# Reading a nanobody interface on an HPr domain

The target is an HPr domain-containing protein from Eubacteriales.

Target sequence: MSKKELVVGTSLVERPIAMLVQTAGRYASELHLQMDNKNINLKSIMGVISIGNLVGHDVVISADGPDEEEALEAIVEFLS

Starting nanobody: QVQLQESGGGLVQAGGSLRLSCAASGSISSMLAAGWYRQAPGKEREQVAGISSDGRPKYADSVKGRFTISRDNDTVYLQMNSLKPEDTAVYYCAAVFRAPSNPDRRAAYWGQGTQVTVSS

The site spans the target's helical residues G25, R26 and E68 to E70, strand residues S2 and D64, and loop residues M1, Y27, A28 and G65 to D67. Every structure and binding outcome here is a computer prediction, not a measurement.

Numbering runs sequentially along each chain, without an antibody scheme. Every swap is in the nanobody, and each mutant is built on and compared with the reference, the best design so far.

## R to Y at position 105

Can tyrosine replace this CDR3 arginine? The swap is predicted to weaken binding. R105 only grazes target G25 and R26, while tyrosine packs against G25, so that packing may not compensate for the lost charge.

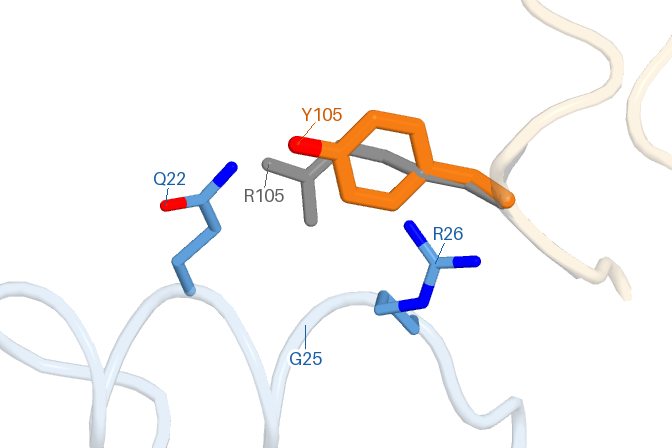
R to Y at 105 near target Q22, G25 and R26, with the old side chain gray, the new orange and the target's residues blue. The close-ups each come from a single predicted structure, whose polar contacts are dashed; the description keeps to bonds found in a majority of the models.

## R to Q at position 106

What about glutamine next door? Predicted binding is greatly reduced. R106 hydrogen-bonds backbone to backbone with target R26, packs on R26, Y27 and A28, and forms salt bridges with D67 and E70. Neutral glutamine cannot form such bridges, and the mutant finds no reliable pose.

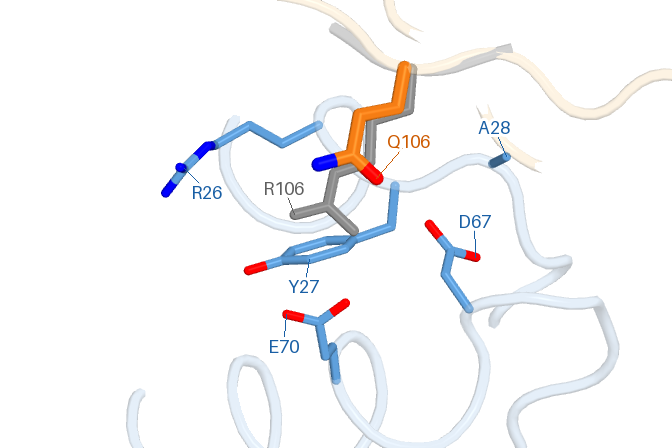
R to Q at 106, overlaid on the reference pose, with target R26, Y27, A28, D67 and E70.

## V to I at position 96

Does isoleucine suit this CDR3 position? It ranks far worse. V96 rests against target A28, P66 and D67. With one more carbon the placement becomes uncertain, which suggests a tight space.

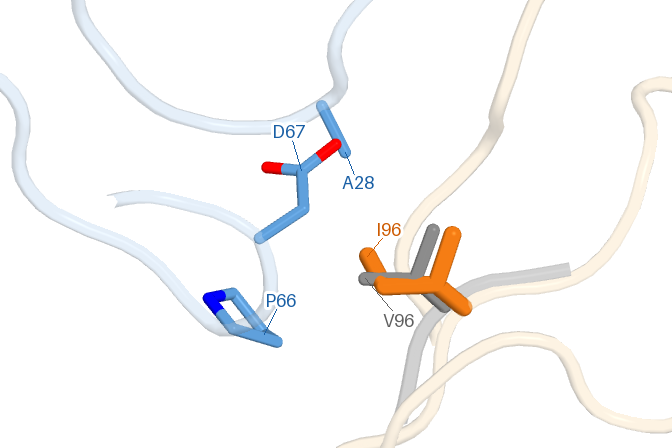
V to I at 96 beside target A28, P66 and D67.

## R to E at position 105

What if the charge at 105 is reversed? This is predicted to be severely damaging. Arginine's light touch on target G25 and R26 gives way to no dependable pose, perhaps because the acid-rich site repels glutamate.

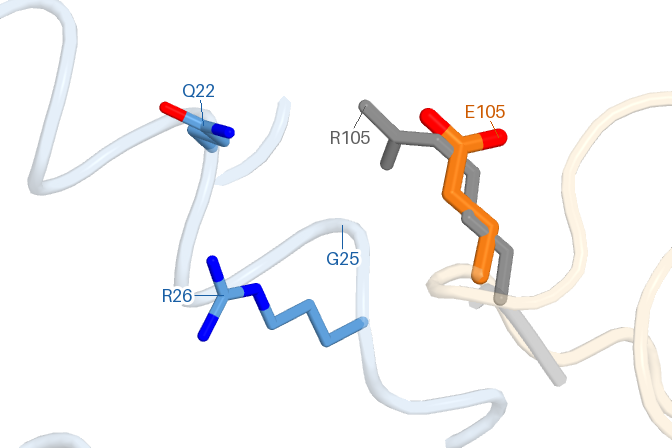
R to E at 105 near target Q22, G25 and R26.

## A to Y at position 94

Is there room for a ring at the base of CDR3? Tyrosine is predicted to impair binding sharply. A94 just brushes target P66, and the mutant has no convincing placement, probably because of crowding.

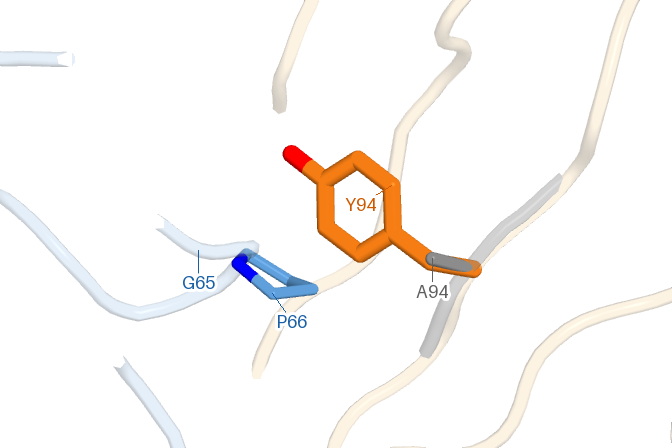
A to Y at 94, overlaid on the reference pose, with target G65 and P66.

## R to M at position 106

Can methionine stand in for R106? It ranks far worse, with no trustworthy pose. Its flexible chain could mimic arginine's packing on target R26 to A28, but cannot pair with D67 or E70.

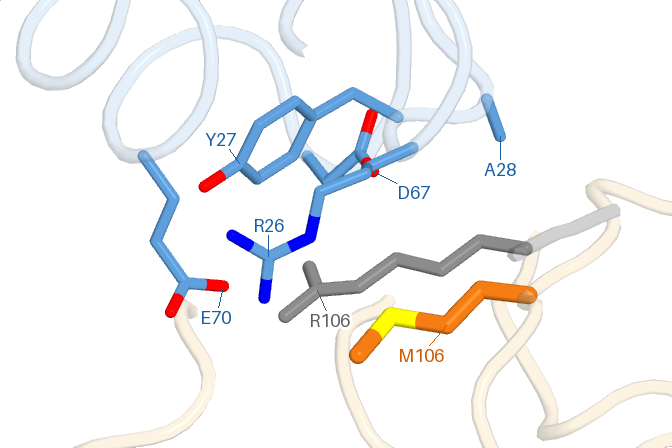
R to M at 106, overlaid on the reference pose, with target R26, Y27, A28, D67 and E70.

## K to D at position 58

How does aspartate fare in CDR2? Predicted binding is drastically reduced. K58 hydrogen-bonds to target S2 and forms salt bridges with E68 and E69. Aspartate would set like charges face to face, a likely reason no clear pose emerges.

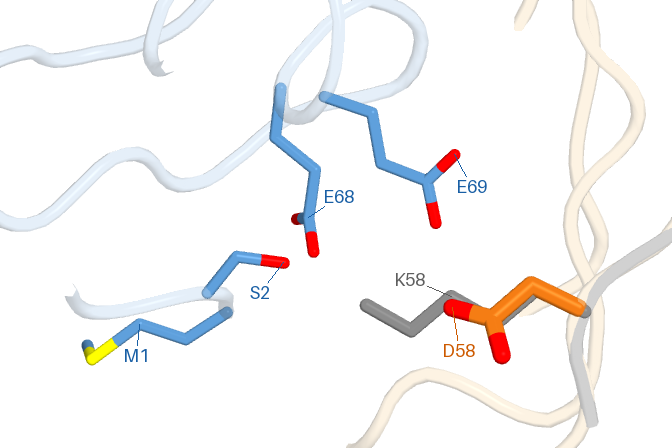
K to D at 58, overlaid on the reference pose, with target M1, S2, E68 and E69.

## R to K at position 105

Will lysine do at 105? It is predicted to be tolerated, ranking about level with the reference, which stays. It skims target G25 and R26 as arginine does, and keeps the positive charge.

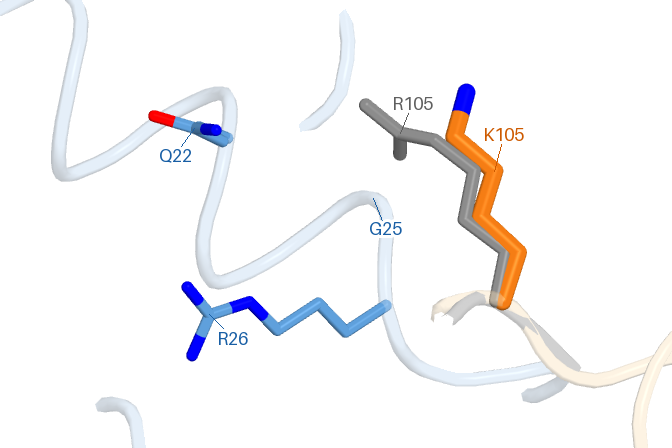
R to K at 105 near target Q22, G25 and R26.

## K to N at position 58

What happens when position 58 is neutral? Predicted binding is essentially unchanged, and lysine stays. Asparagine gives up the bonds to target S2, E68 and E69, only brushing E69. Possibly compensating, nanobody R56 gains a salt bridge with target E73, and nanobody A94 packs on P66.

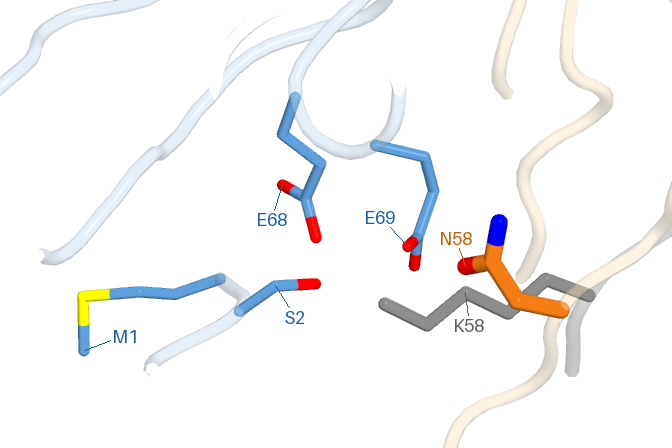
K to N at 58 with target M1, S2, E68 and E69.

## G to A at position 35

What does a methyl group do in CDR1? It is predicted to strengthen binding, and this mutant becomes the reference. Glycine hardly reaches target P66, whereas alanine packs against its nonpolar ring. Nanobody framework residues Y37 and Q47 also gain hydrogen bonds to the target's G65 backbone, and Q47 to E68, suggesting better overall seating.

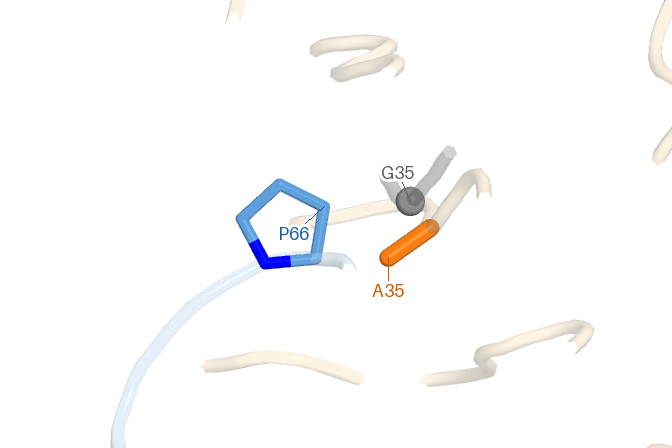
G to A at 35 beside target P66.

## A to V at position 107

How does valine fare at CDR3 position 107? The swap is predicted to be advantageous and joins A35 in the reference. Both side chains only graze target A28, and nanobody R106 loses its salt bridge with D67, so the contacts do not explain the gain.

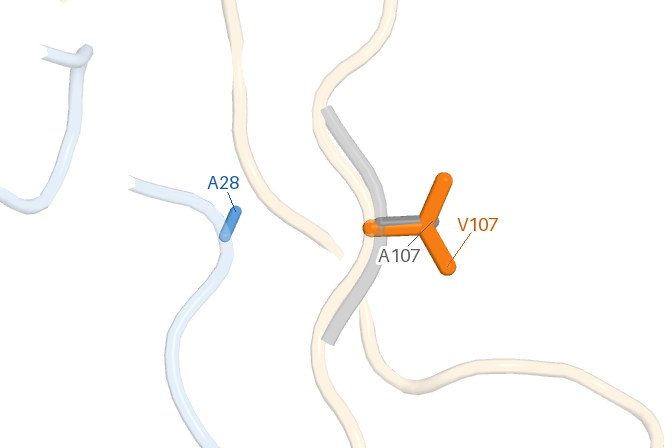
A to V at 107 beside target A28.

## R to V at position 106

Does valine also fit at 106? It is predicted to weaken binding greatly, leaving no credible pose. In this reference, R106 keeps its backbone bond to target R26 and packs on Y27. A short, branched, neutral residue may disturb both that arrangement and the attraction to the acidic site.

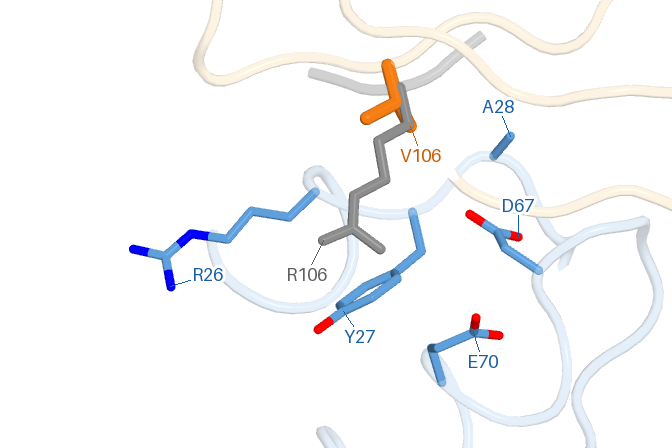
R to V at 106 with target R26, Y27, A28, D67 and E70.

## S to G at position 53

Can this CDR2 position do without a side chain? Predicted binding is reduced. S53 hydrogen-bonds to target E70 through both backbone and hydroxyl, while glycine keeps no lasting contact. The bridge from nanobody R56 to target E73 also goes, hinting that serine steadies the loop.

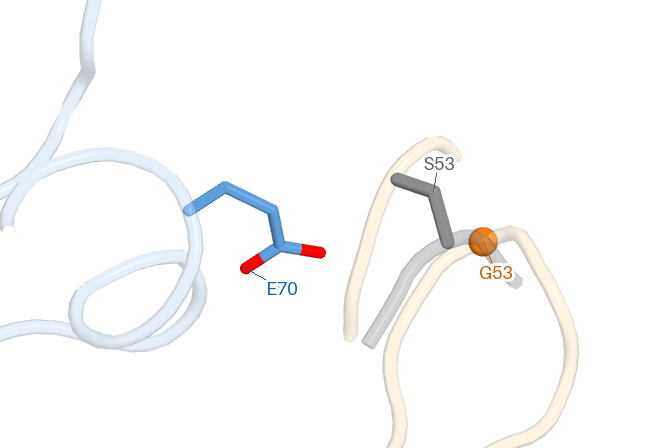
S to G at 53 beside target E70.

## S to R at position 53

What about arginine facing that glutamate? It ranks worse. Despite its charge, it makes no steady target contact in place of serine's bonds to E70. Nanobody R106 regains target D67, but the bridge from R56 to target E73 is lost. Fit seems to matter more than charge here.

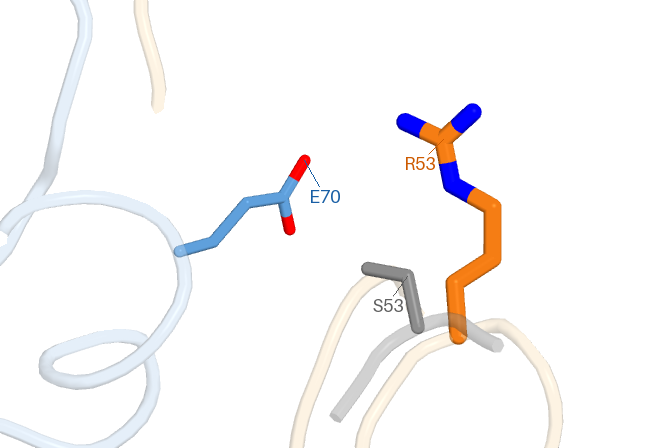
S to R at 53 beside target E70.

## R to I at position 105

Does a hydrophobic residue suit 105? Isoleucine is predicted to be very damaging. It grazes target G25 and R26 just as arginine does, so contacts offer no explanation, though lost positive charge fits the whole series.

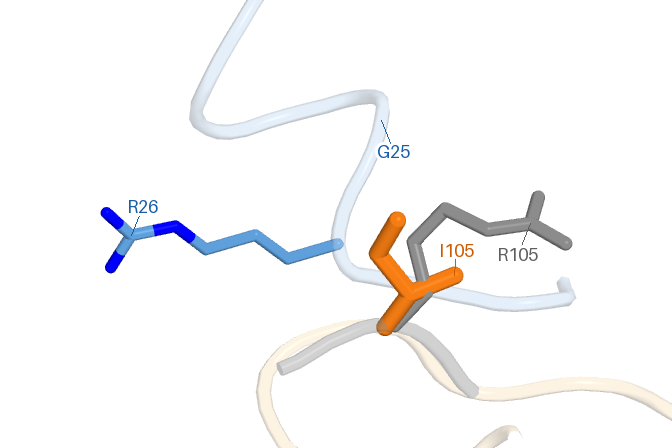
R to I at 105 near target G25 and R26.

## A to D at position 108

Can CDR3 take an acid at 108? Predicted binding falls steeply, and the pose becomes uncertain. A108 packs on target P66, where a carboxylate would probably lose water without finding a partner.

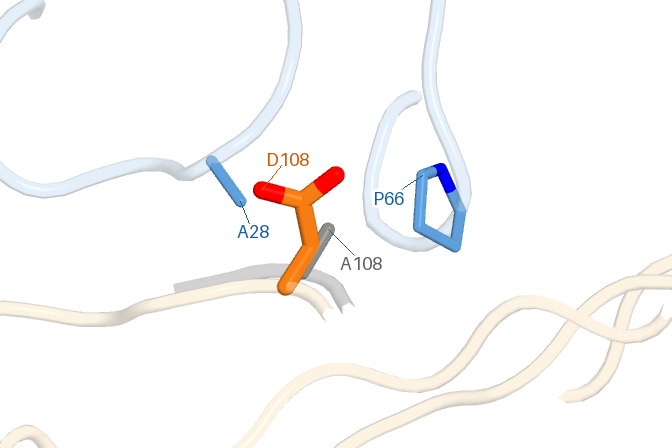
A to D at 108, overlaid on the reference pose, with target A28 and P66.

## V to A at position 96

What if position 96 shrinks? The swap is predicted to improve binding and is carried forward. Alanine keeps target P66 and D67 but releases A28, where nanobody R106 now packs. Nanobody Y37 gains a hydrogen bond to target D64, and R105 to the target's G25 backbone, although A35 stops packing on P66. Less bulk may let the surfaces settle together.

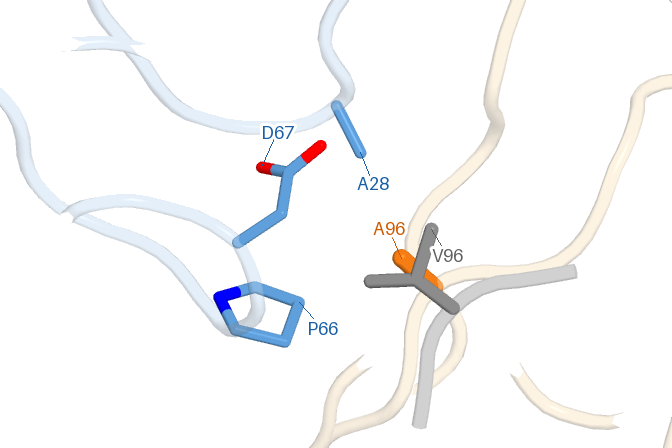
V to A at 96 beside target A28, P66 and D67.

## A to W at position 94

How does tryptophan fare at 94? It ranks far worse, with no reliable placement. A94 now packs on target P66, and the indole, like tyrosine's ring, is probably too large.

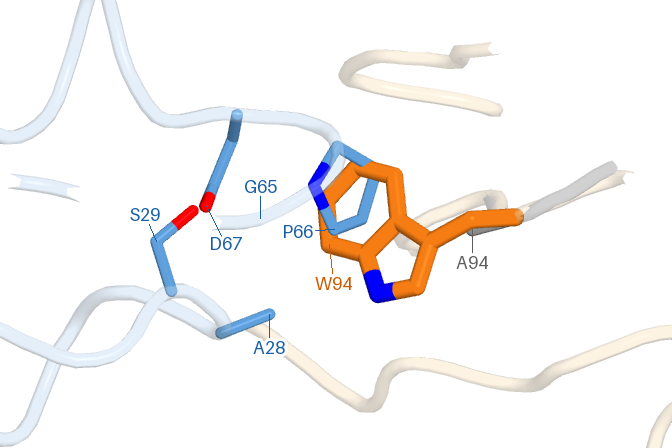
A to W at 94, overlaid on the reference pose, with target A28, S29, G65, P66 and D67.

## The resulting design

The best design combines G to A at 35, A to V at 107 and V to A at 96. It ranks far better than the start in predicted binding, with a confidently modelled interface.

Final nanobody: QVQLQESGGGLVQAGGSLRLSCAASGSISSMLAAAWYRQAPGKEREQVAGISSDGRPKYADSVKGRFTISRDNDTVYLQMNSLKPEDTAVYYCAAAFRAPSNPDRRVAYWGQGTQVTVSS

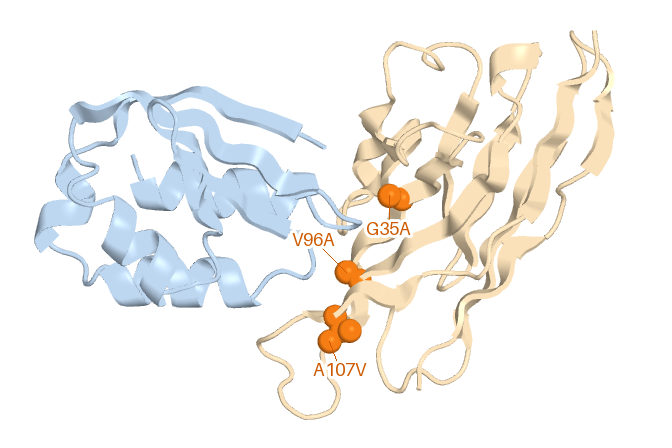
The whole final complex, with the target pale blue, the nanobody pale orange and side chains that differ from the start as orange spheres.

## What this target wants

Around target P66 and D67, the predictions favor small nonpolar side chains: alanine at nanobody positions 35, 94, 96 and 108, with the untested A33 also packing on D67. Valine is preferred to alanine at 107, for unclear reasons.

They also favor arginine at 106, which in the final model bonds to the target's R26 backbone and bridges D67 and E70, and a positive residue at 105. Serine at 53 suits target E70, while position 58 accepts lysine or asparagine. Framework Y37 and Q47, never varied, add hydrogen bonds across target D64, G65 and E68.

The models argue against acids at 58, 105 and 108, aromatic rings at 94, extra bulk at 96, neutral residues at 105 or 106, and glycine or arginine at 53.